User: The target is an Alteromonadales protein containing an NADH:ubiquinone oxidoreductase intermediate-associated protein 30 domain: MIDFTGQHNLENWRITNDGVMGGKSQGHFSLQKNKAVFEGNISLDNNGGFSSVFRSIEPLSKGLKTVTINVFGDGLTYQLRTTVMLDGYRLAYKQSFTTVAGQHEELSFTLANFQASFRGRHIPNAPTLLAENIIEVGFLVTRKDAGPFSLAIANVAFK

The starting design is a 63-residue minibinder: MSRRKRTREEKLRELLEEFLATLGDYMRIYETDPDVNDPDFRIEFAEEVQRFAEKFRRVLEEQ

Co-folded model of the target and the binder:
Amino acid sequence: MIDFTGQHNLENWRITNDGVMGGKSQGHFSLQKNKAVFEGNISLDNNGGFSSVFRSIEPLSKGLKTVTINVFGDGLTYQLRTTVMLDGYRLAYKQSFTTVAGQHEELSFTLANFQASFRGRHIPNAPTLLAENIIEVGFLVTRKDAGPFSLAIANVAFK
Amino acid sequence: MSRRKRTREEKLRELLEEFLATLGDYMRIYETDPDVNDPDFRIEFAEEVQRFAEKFRRVLEEQ
Repeated sequence: MIDFTGQHNLENWRITNDGVMGGKSQGHFSLQKNKAVFEGNISLDNNGGFSSVFRSIEPLSKGLKTVTINVFGDGLTYQLRTTVMLDGYRLAYKQSFTTVAGQHEELSFTLANFQASFRGRHIPNAPTLLAENIIEVGFLVTRKDAGPFSLAIANVAFK
Repeated sequence: MSRRKRTREEKLRELLEEFLATLGDYMRIYETDPDVNDPDFRIEFAEEVQRFAEKFRRVLEEQ
């Protein structure tokens, strides 16, 4: 479980913005009153349009089937993303979710429904996402138009 | 057979070779694969570049 109710800092979290590829989006991740807030501004300049935040996790127990998040969103669509190490390769497994602006939501996702990609290509026959293979977890935001984003996250729990 | 300690230059060369191979694969996929999902490509490439940049930084700061 990742639980921000007791966290004193976010040092294990890393922001990646489209600036790595020349974009101008700015994302931040801060601890505010027992929740972490992923917020900033998306710019479409220079083929940009995304921001992400990730952390490494300790190995999870075998047999976990779902992930539940508690969030407060702004009506935008985000992705819950994981990184898996398989046979020496890093794969992404992800699920999109659309928030309801100004509402606290508890959202649950079945790990078997996560979609895999490798270096940007969809992998339709990828192995089922097993919780014990996850090495990183994070969030991604994209927008079709430039503008602000804000996603407050209280916790992430695998069950 | 014991493995000798790599020099800083050897570590940098090995890391650079890995980076260039990874970059080449991303470029090939972007140019040739009809199943590329543009948001997935962009974020996954950005994350990889950032990961390599941190690895290079660490090797340079060891000595």

What is the site like?

Expert: The target offers a hydrophobic patch around Val20, Met21, Phe50 and Phe54, along with basic residues including Arg14, Arg81, Arg90, Lys94, Arg119 and Arg121. The binder's second helix lies across this surface, while its first helix and connecting loop meet the target loop around Gly120. Every structure and binding effect described here is computed, not measured.

User: Following Phe45Ile, how does the binder compare with the starting design?

Expert: Phe45Ile is predicted to bind comparably. Both side chains rest against target Met21, suggesting that this contact does not need an aromatic ring. The starting design remains the running best.

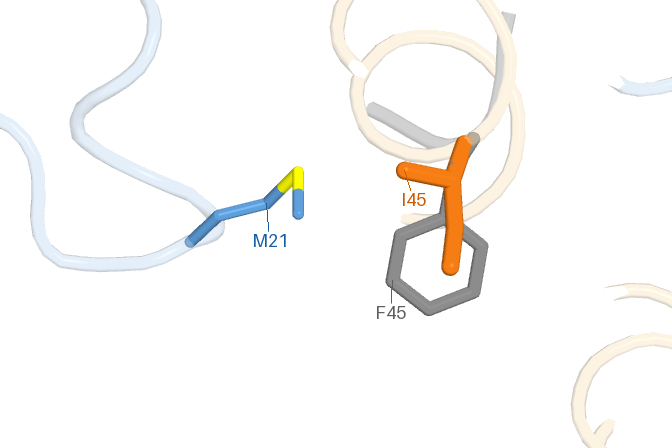
Phe45Ile beside target Met21, with the old side chain gray, the new one orange and target residues blue. Only one of the repeated predictions is pictured each time, with dashes for its possible hydrogen bonds; the text follows the consensus of the predictions, so the two can differ.

User: Does Asp25Glu + Asp40Asn + Glu48Gln gain affinity?

Expert: No, predicted affinity falls sharply, and the mutant has no reliable placement. Binder Asp40 normally forms salt bridges with target Arg81 and Lys94, which neutral asparagine cannot reproduce. That is a plausible cause, though the other mutations may contribute.

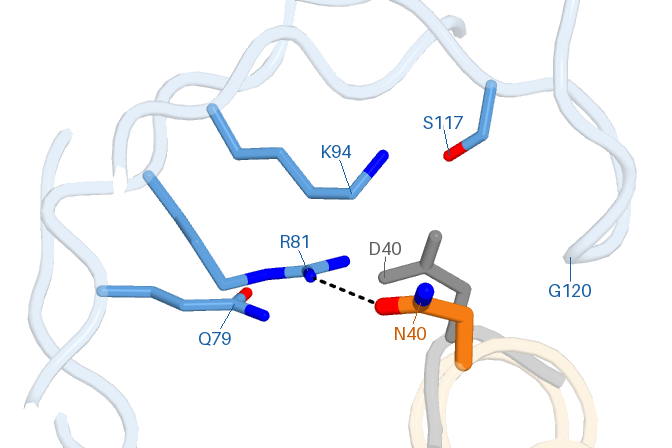
Asp40Asn with target Arg81, Lys94 and Ser117.

User: I claim Thr22Glu + Glu47Asn + Val49Trp + Gln50Ser beats the running best. Agree or disagree?

Expert: Disagree; it is predicted to bind worse. Binder Gln50 hydrogen-bonds to target Thr16 and the Ile15 backbone, whereas the shorter serine only touches Thr16. The binder loop also loses its backbone bonds to target Gly120 and His122. Either loss could matter.

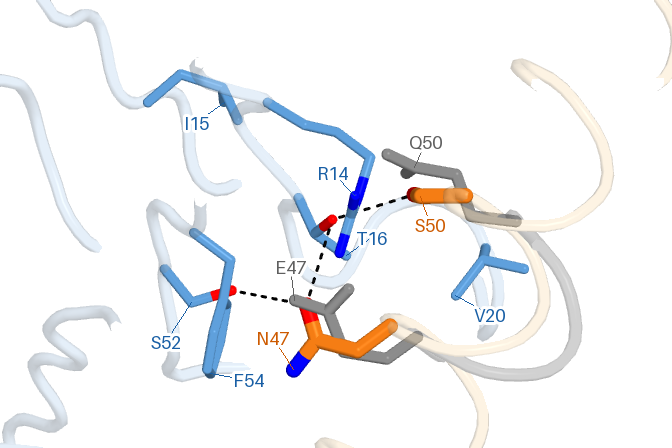
Glu47Asn and Gln50Ser with target Ile15, Thr16 and Ser52.

User: With Asp25Glu + Ile29Phe + Phe41Met + Glu47Asn, does the binder hold on any differently?

Expert: Yes, its modelled hold weakens. Binder position 25 loses its salt bridge to target Arg119, and position 47 leaves target Ser52 and Phe54, hydrogen-bonding to Arg14 and Thr16. The loop's backbone bonds vanish again, so no single cause stands out.

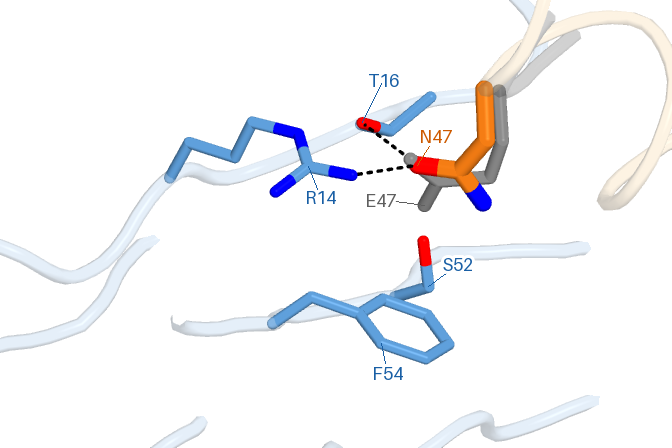
Glu47Asn with target Arg14, Thr16, Ser52 and Phe54.

User: How does Asp40Tyr + Glu44Arg + Glu48Ile compare with the running best?

Expert: It is predicted to bind far worse, with no dependable pose. Binder Asp40 and Glu44 both pair with target Arg81. Replacing them with a bulky ring and a positive charge probably turns attraction into crowding and repulsion.

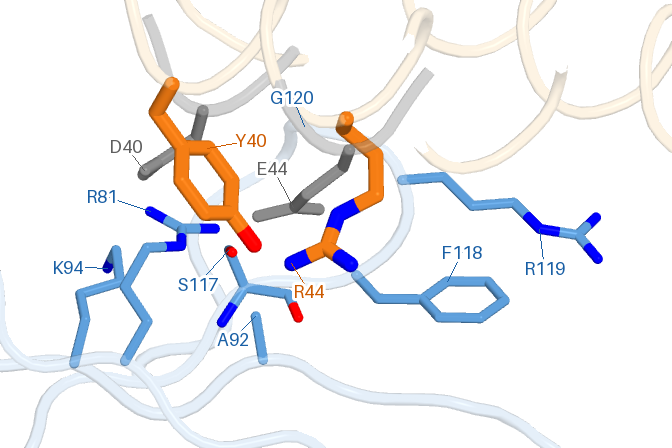
Glu44Arg and Asp40Tyr laid onto the earlier design's pose, with target Arg81, Lys94 and Ser117.

User: Is Asp25Tyr + Tyr26Gln + Asp40Ser + Arg42Tyr a gain-of-affinity combination?

Expert: No, computed affinity drops greatly and the docking becomes uncertain. The mutations remove the binder acids that pair with target Arg119, Arg81 and Lys94, plus the arginine that bonds to the target backbone at Asn47 and Gly48. Losing binder Asp40 is again a suspect.

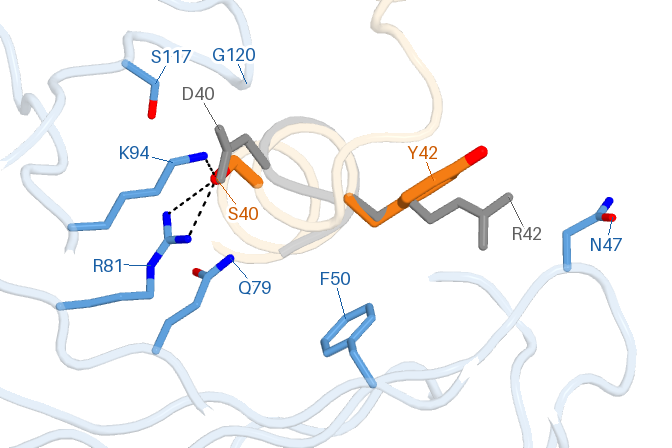
Asp40Ser and Arg42Tyr with target Asn47, Phe50, Arg81 and Lys94.

User: Suppose I say Tyr26Trp + Pro39Leu + Arg51His is a better binder. Do you agree?

Expert: I disagree; the prediction is about equal. Binder His51 replaces a like-charge encounter with target Arg90 by a hydrogen bond, and binder Glu54 gains a salt bridge to target Arg14. Losses elsewhere, including the backbone bond to target His122, may offset this.

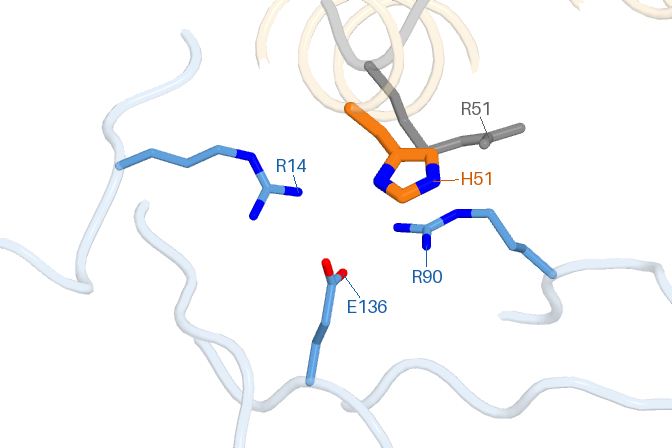
Arg51His with target Arg14, Arg90 and Glu136.

User: If we swap in Asp35Glu + Ala46Lys + Glu47Asp, does the hold change?

Expert: Yes, it is predicted to loosen. Binder Asp47 gains a salt bridge to target Arg14 but gives up Ser52 and Phe54. Binder Lys46 brings a long, charged side chain to target Met21 and Phe50, where alanine may fit more comfortably. The starting design still leads.

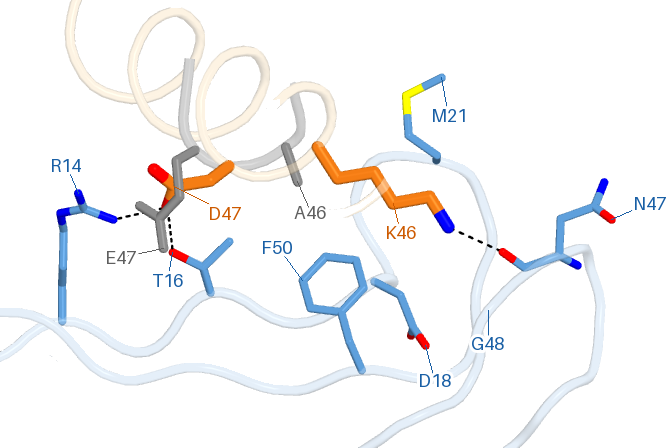
Ala46Lys and Glu47Asp with target Arg14, Asp18, Met21 and Phe50.

User: Following Arg42Lys, how does binding compare?

Expert: Arg42Lys is predicted to bind better and becomes the running best. The lysine keeps the backbone hydrogen bond to target Asn47, drops the one to Gly48, and settles against Met21 and Phe50. Its flexible hydrocarbon stem probably suits that hydrophobic patch while its tip still finds a polar partner.

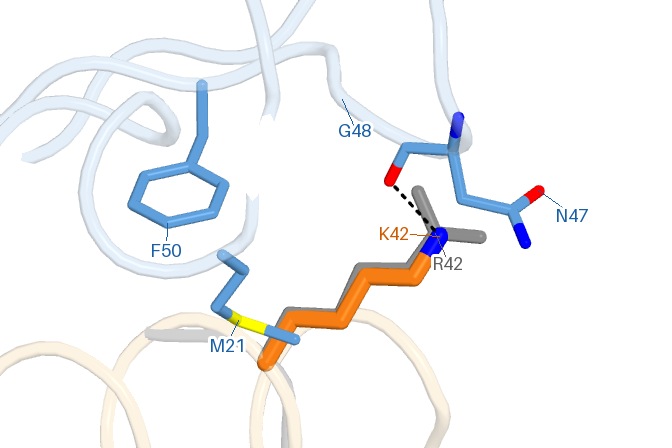
Arg42Lys with target Met21, Asn47, Gly48 and Phe50.

User: Is Asp25Asn a gain-of-affinity mutation?

Expert: No, predicted affinity is essentially unchanged, and it is not kept. A hydrogen bond replaces the salt bridge to target Arg119, so a neutral polar side chain seems sufficient here.

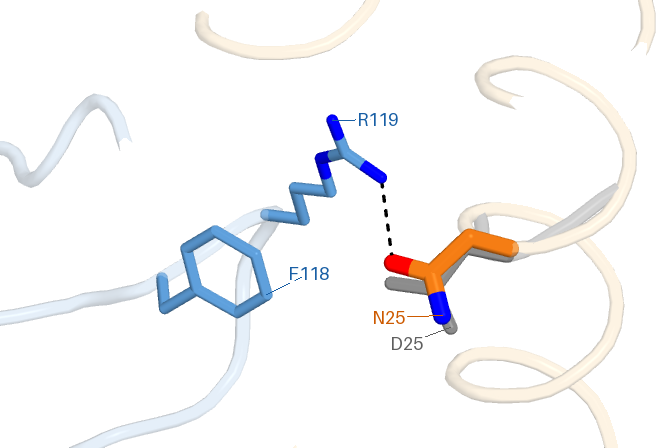
Asp25Asn with target Phe118 and Arg119.

User: My claim is that Asp25Ser + Asp35Gly + Glu47Thr + Arg51Tyr binds better. Agree or disagree?

Expert: Agree, predicted binding improves, and these mutations join Lys42 in the running best. Binder Tyr51 lies against target Met85 and Arg90 without arginine's like charge, Thr47 keeps contact with target Phe54, and Ser25 hydrogen-bonds to target Arg119. Binder Gly35 loses the backbone bond to target His122. Relief of repulsion may help, but the mutant carrying His51 removed that charge too without a net gain, so the credit belongs to the set.

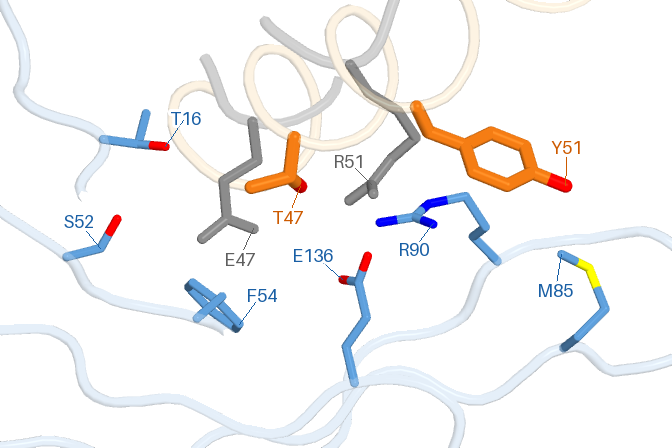
Glu47Thr and Arg51Tyr with target Phe54, Met85 and Arg90.

User: Does Asp40Glu change how the binder holds on?

Expert: Yes, its computed hold is weaker. The salt bridges to target Arg81 and Lys94 survive, but binder Lys42 loses target Phe50, and binder Ile43 loses target Thr16 and Ser52. Although other contacts form, the longer acid may nudge the helix out of its preferred seat.

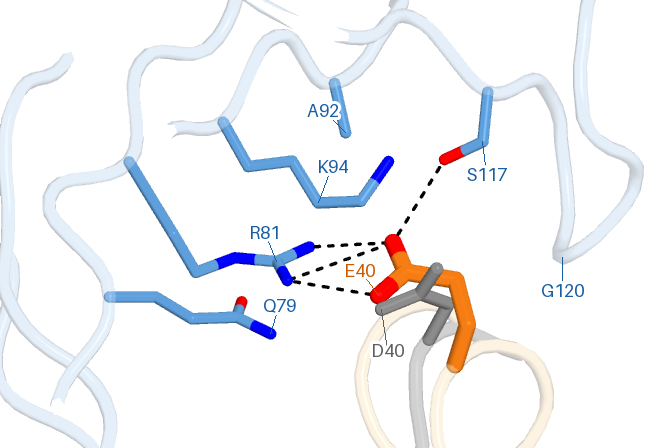
Asp40Glu with target Arg81, Lys94 and Ser117.

User: Where does Ile43Leu + Glu44Asp + Phe45Thr + Glu48Lys stand against the running best?

Expert: Its predicted binding is far worse, without a trustworthy pose. In the running best, binder Glu48 pairs with target Arg119 and touches Arg90, so lysine could be repelled. Reshaping binder Ile43 against target Phe50 and Phe54, or shortening binder Glu44, may add to the cost.

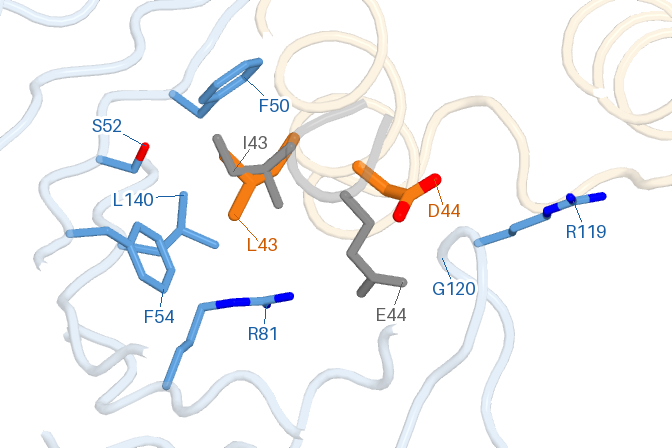
Ile43Leu and Glu44Asp with target Phe50, Phe54 and Arg81.

User: Does Ser25Asn + Pro39Asp + Glu54Asp raise affinity?

Expert: Yes, predicted affinity improves, making this the running best. Binder Asp54 forms a salt bridge with target Arg14, where glutamate had no lasting contact. Binder Asn25 keeps the hydrogen bond to target Arg119, and Asp39 touches target Thr142 as proline did. The new bridge is a plausible contributor, though it is not tested alone.

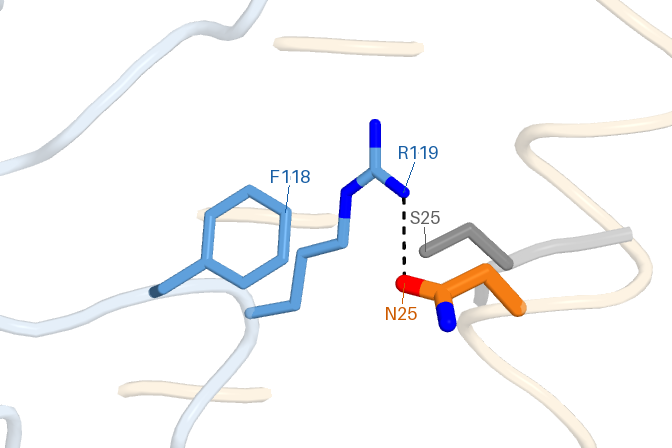
Ser25Asn with target Phe118 and Arg119.

User: Would you agree that Tyr26Leu + Glu44Tyr + Ala46Ile + Glu48Lys beats the running best?

Expert: No, it is expected to bind far worse, and no convincing complex emerges. Binder Glu44 pairs with target Arg81 and hydrogen-bonds to Ser117 and the backbone of Arg119 and Gly120. Tyrosine is unlikely to reproduce that network, and binder position 48 again has its charge reversed.

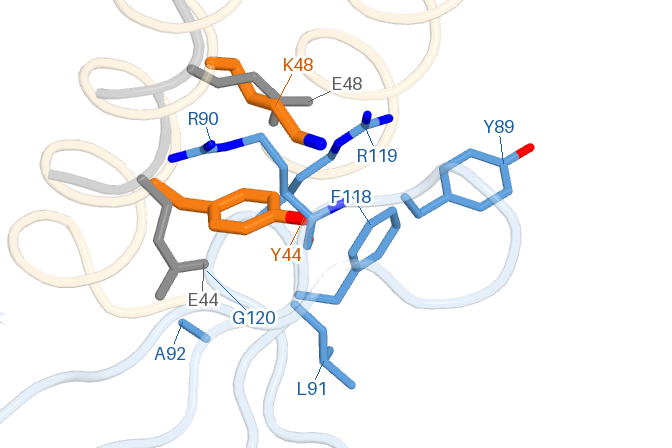
Glu44Tyr and Glu48Lys laid onto the earlier design's pose, with target Arg90, Arg119 and Gly120.

User: With Asp40Tyr alone, is the hold any different?

Expert: Yes, the predicted hold is far weaker, with no settled pose. This mutant isolates binder position 40: a large neutral ring cannot form the salt bridges to target Arg81 and Lys94. Together with Asp40Glu, it suggests that both charge and short reach matter.

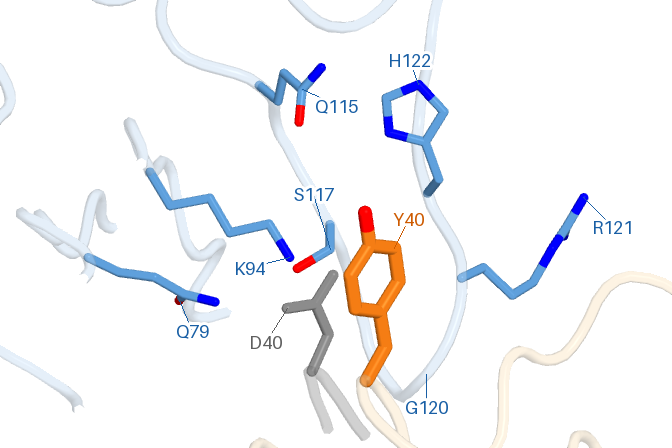
Asp40Tyr with target Gln79, Lys94 and Ser117.

User: Following Val36Glu, how does the binder compare?

Expert: Val36Glu is predicted to bind far worse. Binder Val36 nestles against target Gly120, while glutamate finds no stable partner. Binder Asn37 also loses its backbone bond to Gly120, and binder Ile43 loses target Phe54. The valine may hold the loop in register.

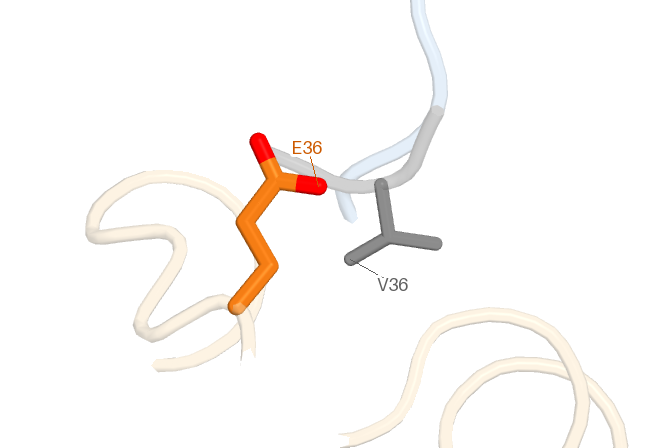
Val36Glu with the old binder laid onto the new pose and no target residue near enough to draw.

User: Is Tyr26Leu + Asp33Glu + Glu44Phe + Phe45Lys a gain in affinity?

Expert: No, computed affinity falls steeply, and the binder cannot be placed with confidence. Phenylalanine cannot supply the polar bonds of binder Glu44, and Lys45 puts a charge where the binder met target Met21. Both are plausible causes.

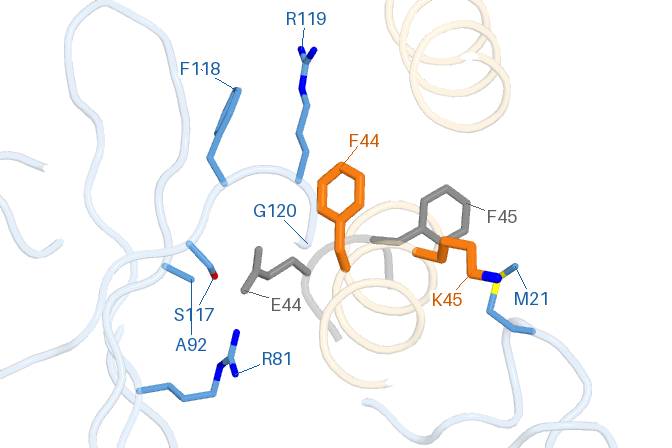
Glu44Phe and Phe45Lys with target Met21, Arg81 and Ser117.

User: I claim Glu44Asp + Tyr51Leu + Asp54Glu is the better binder. Agree or disagree?

Expert: Disagree; it is predicted to be about equal, so the running best stays. Binder Asp44 retains target Arg81 and the Arg119 backbone bond, and Leu51 still meets target Arg90. Binder Glu54 loses the bridge to target Arg14, perhaps offset by regained contacts with target Ile15, Val20 and Phe50. The earlier collapse involving Glu44Asp therefore probably depended on its companion mutations.

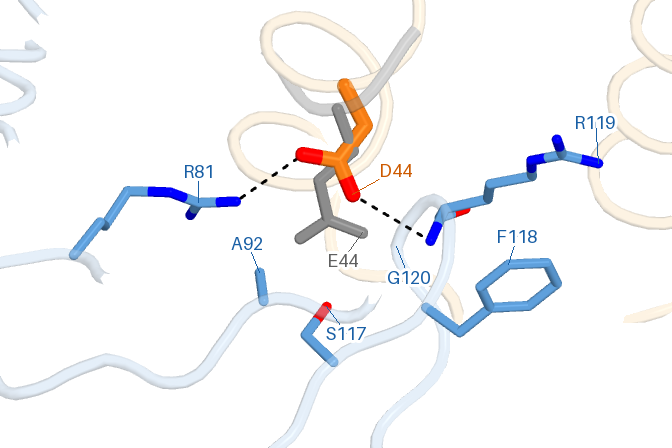
Glu44Asp with target Arg81, Ser117 and Arg119.

User: Which design is best overall?

Expert: Relative to the start, it carries Asp25Asn + Asp35Gly + Pro39Asp + Arg42Lys + Glu47Thr + Arg51Tyr + Glu54Asp. It is predicted to bind far better, with a confidently modelled interface.

Its sequence is: MSRRKRTREEKLRELLEEFLATLGNYMRIYETDPGVNDDDFKIEFATEVQYFADKFRRVLEEQ

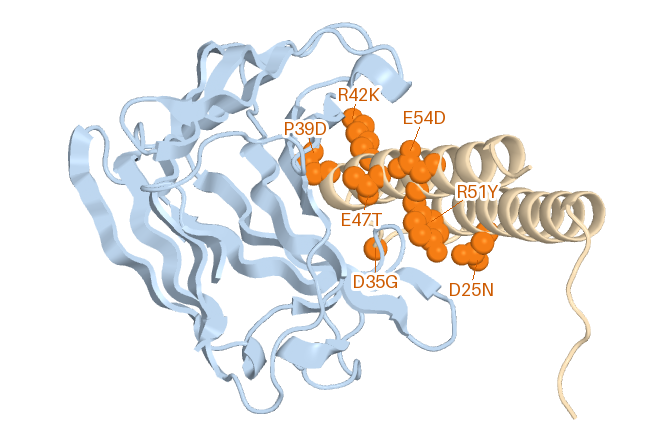
The whole final complex, with the target pale blue, the binder pale orange and side chains that differ from the start as orange spheres.

User: What does this target want from a binder?

Expert: The predictions favor an acidic center: aspartate at binder position 40, facing target Arg81 and Lys94, and an acid at 44, reaching Arg81 and the target loop backbone. They also favor binder Val36 against target Gly120 and binder Lys42 against target Met21 and Phe50. Single mutations support the choices at 36, 40 and 42, while the case for 44 rests on combinations.

Around that center, the favored binder has hydrophobic residues at 43 and 45, a small residue at 46, and Gln50 bonding to target Thr16. Binder Thr47, Tyr51 and Asp54 belong to improved combinations without being shown necessary, and position 25 accepts neutral hydrogen-bonding side chains.

The predictions argue against lengthening or neutralizing binder Asp40 and against an acid at 36. Less directly, they disfavor aromatic or basic residues at 44 and lysine at 46 or 48.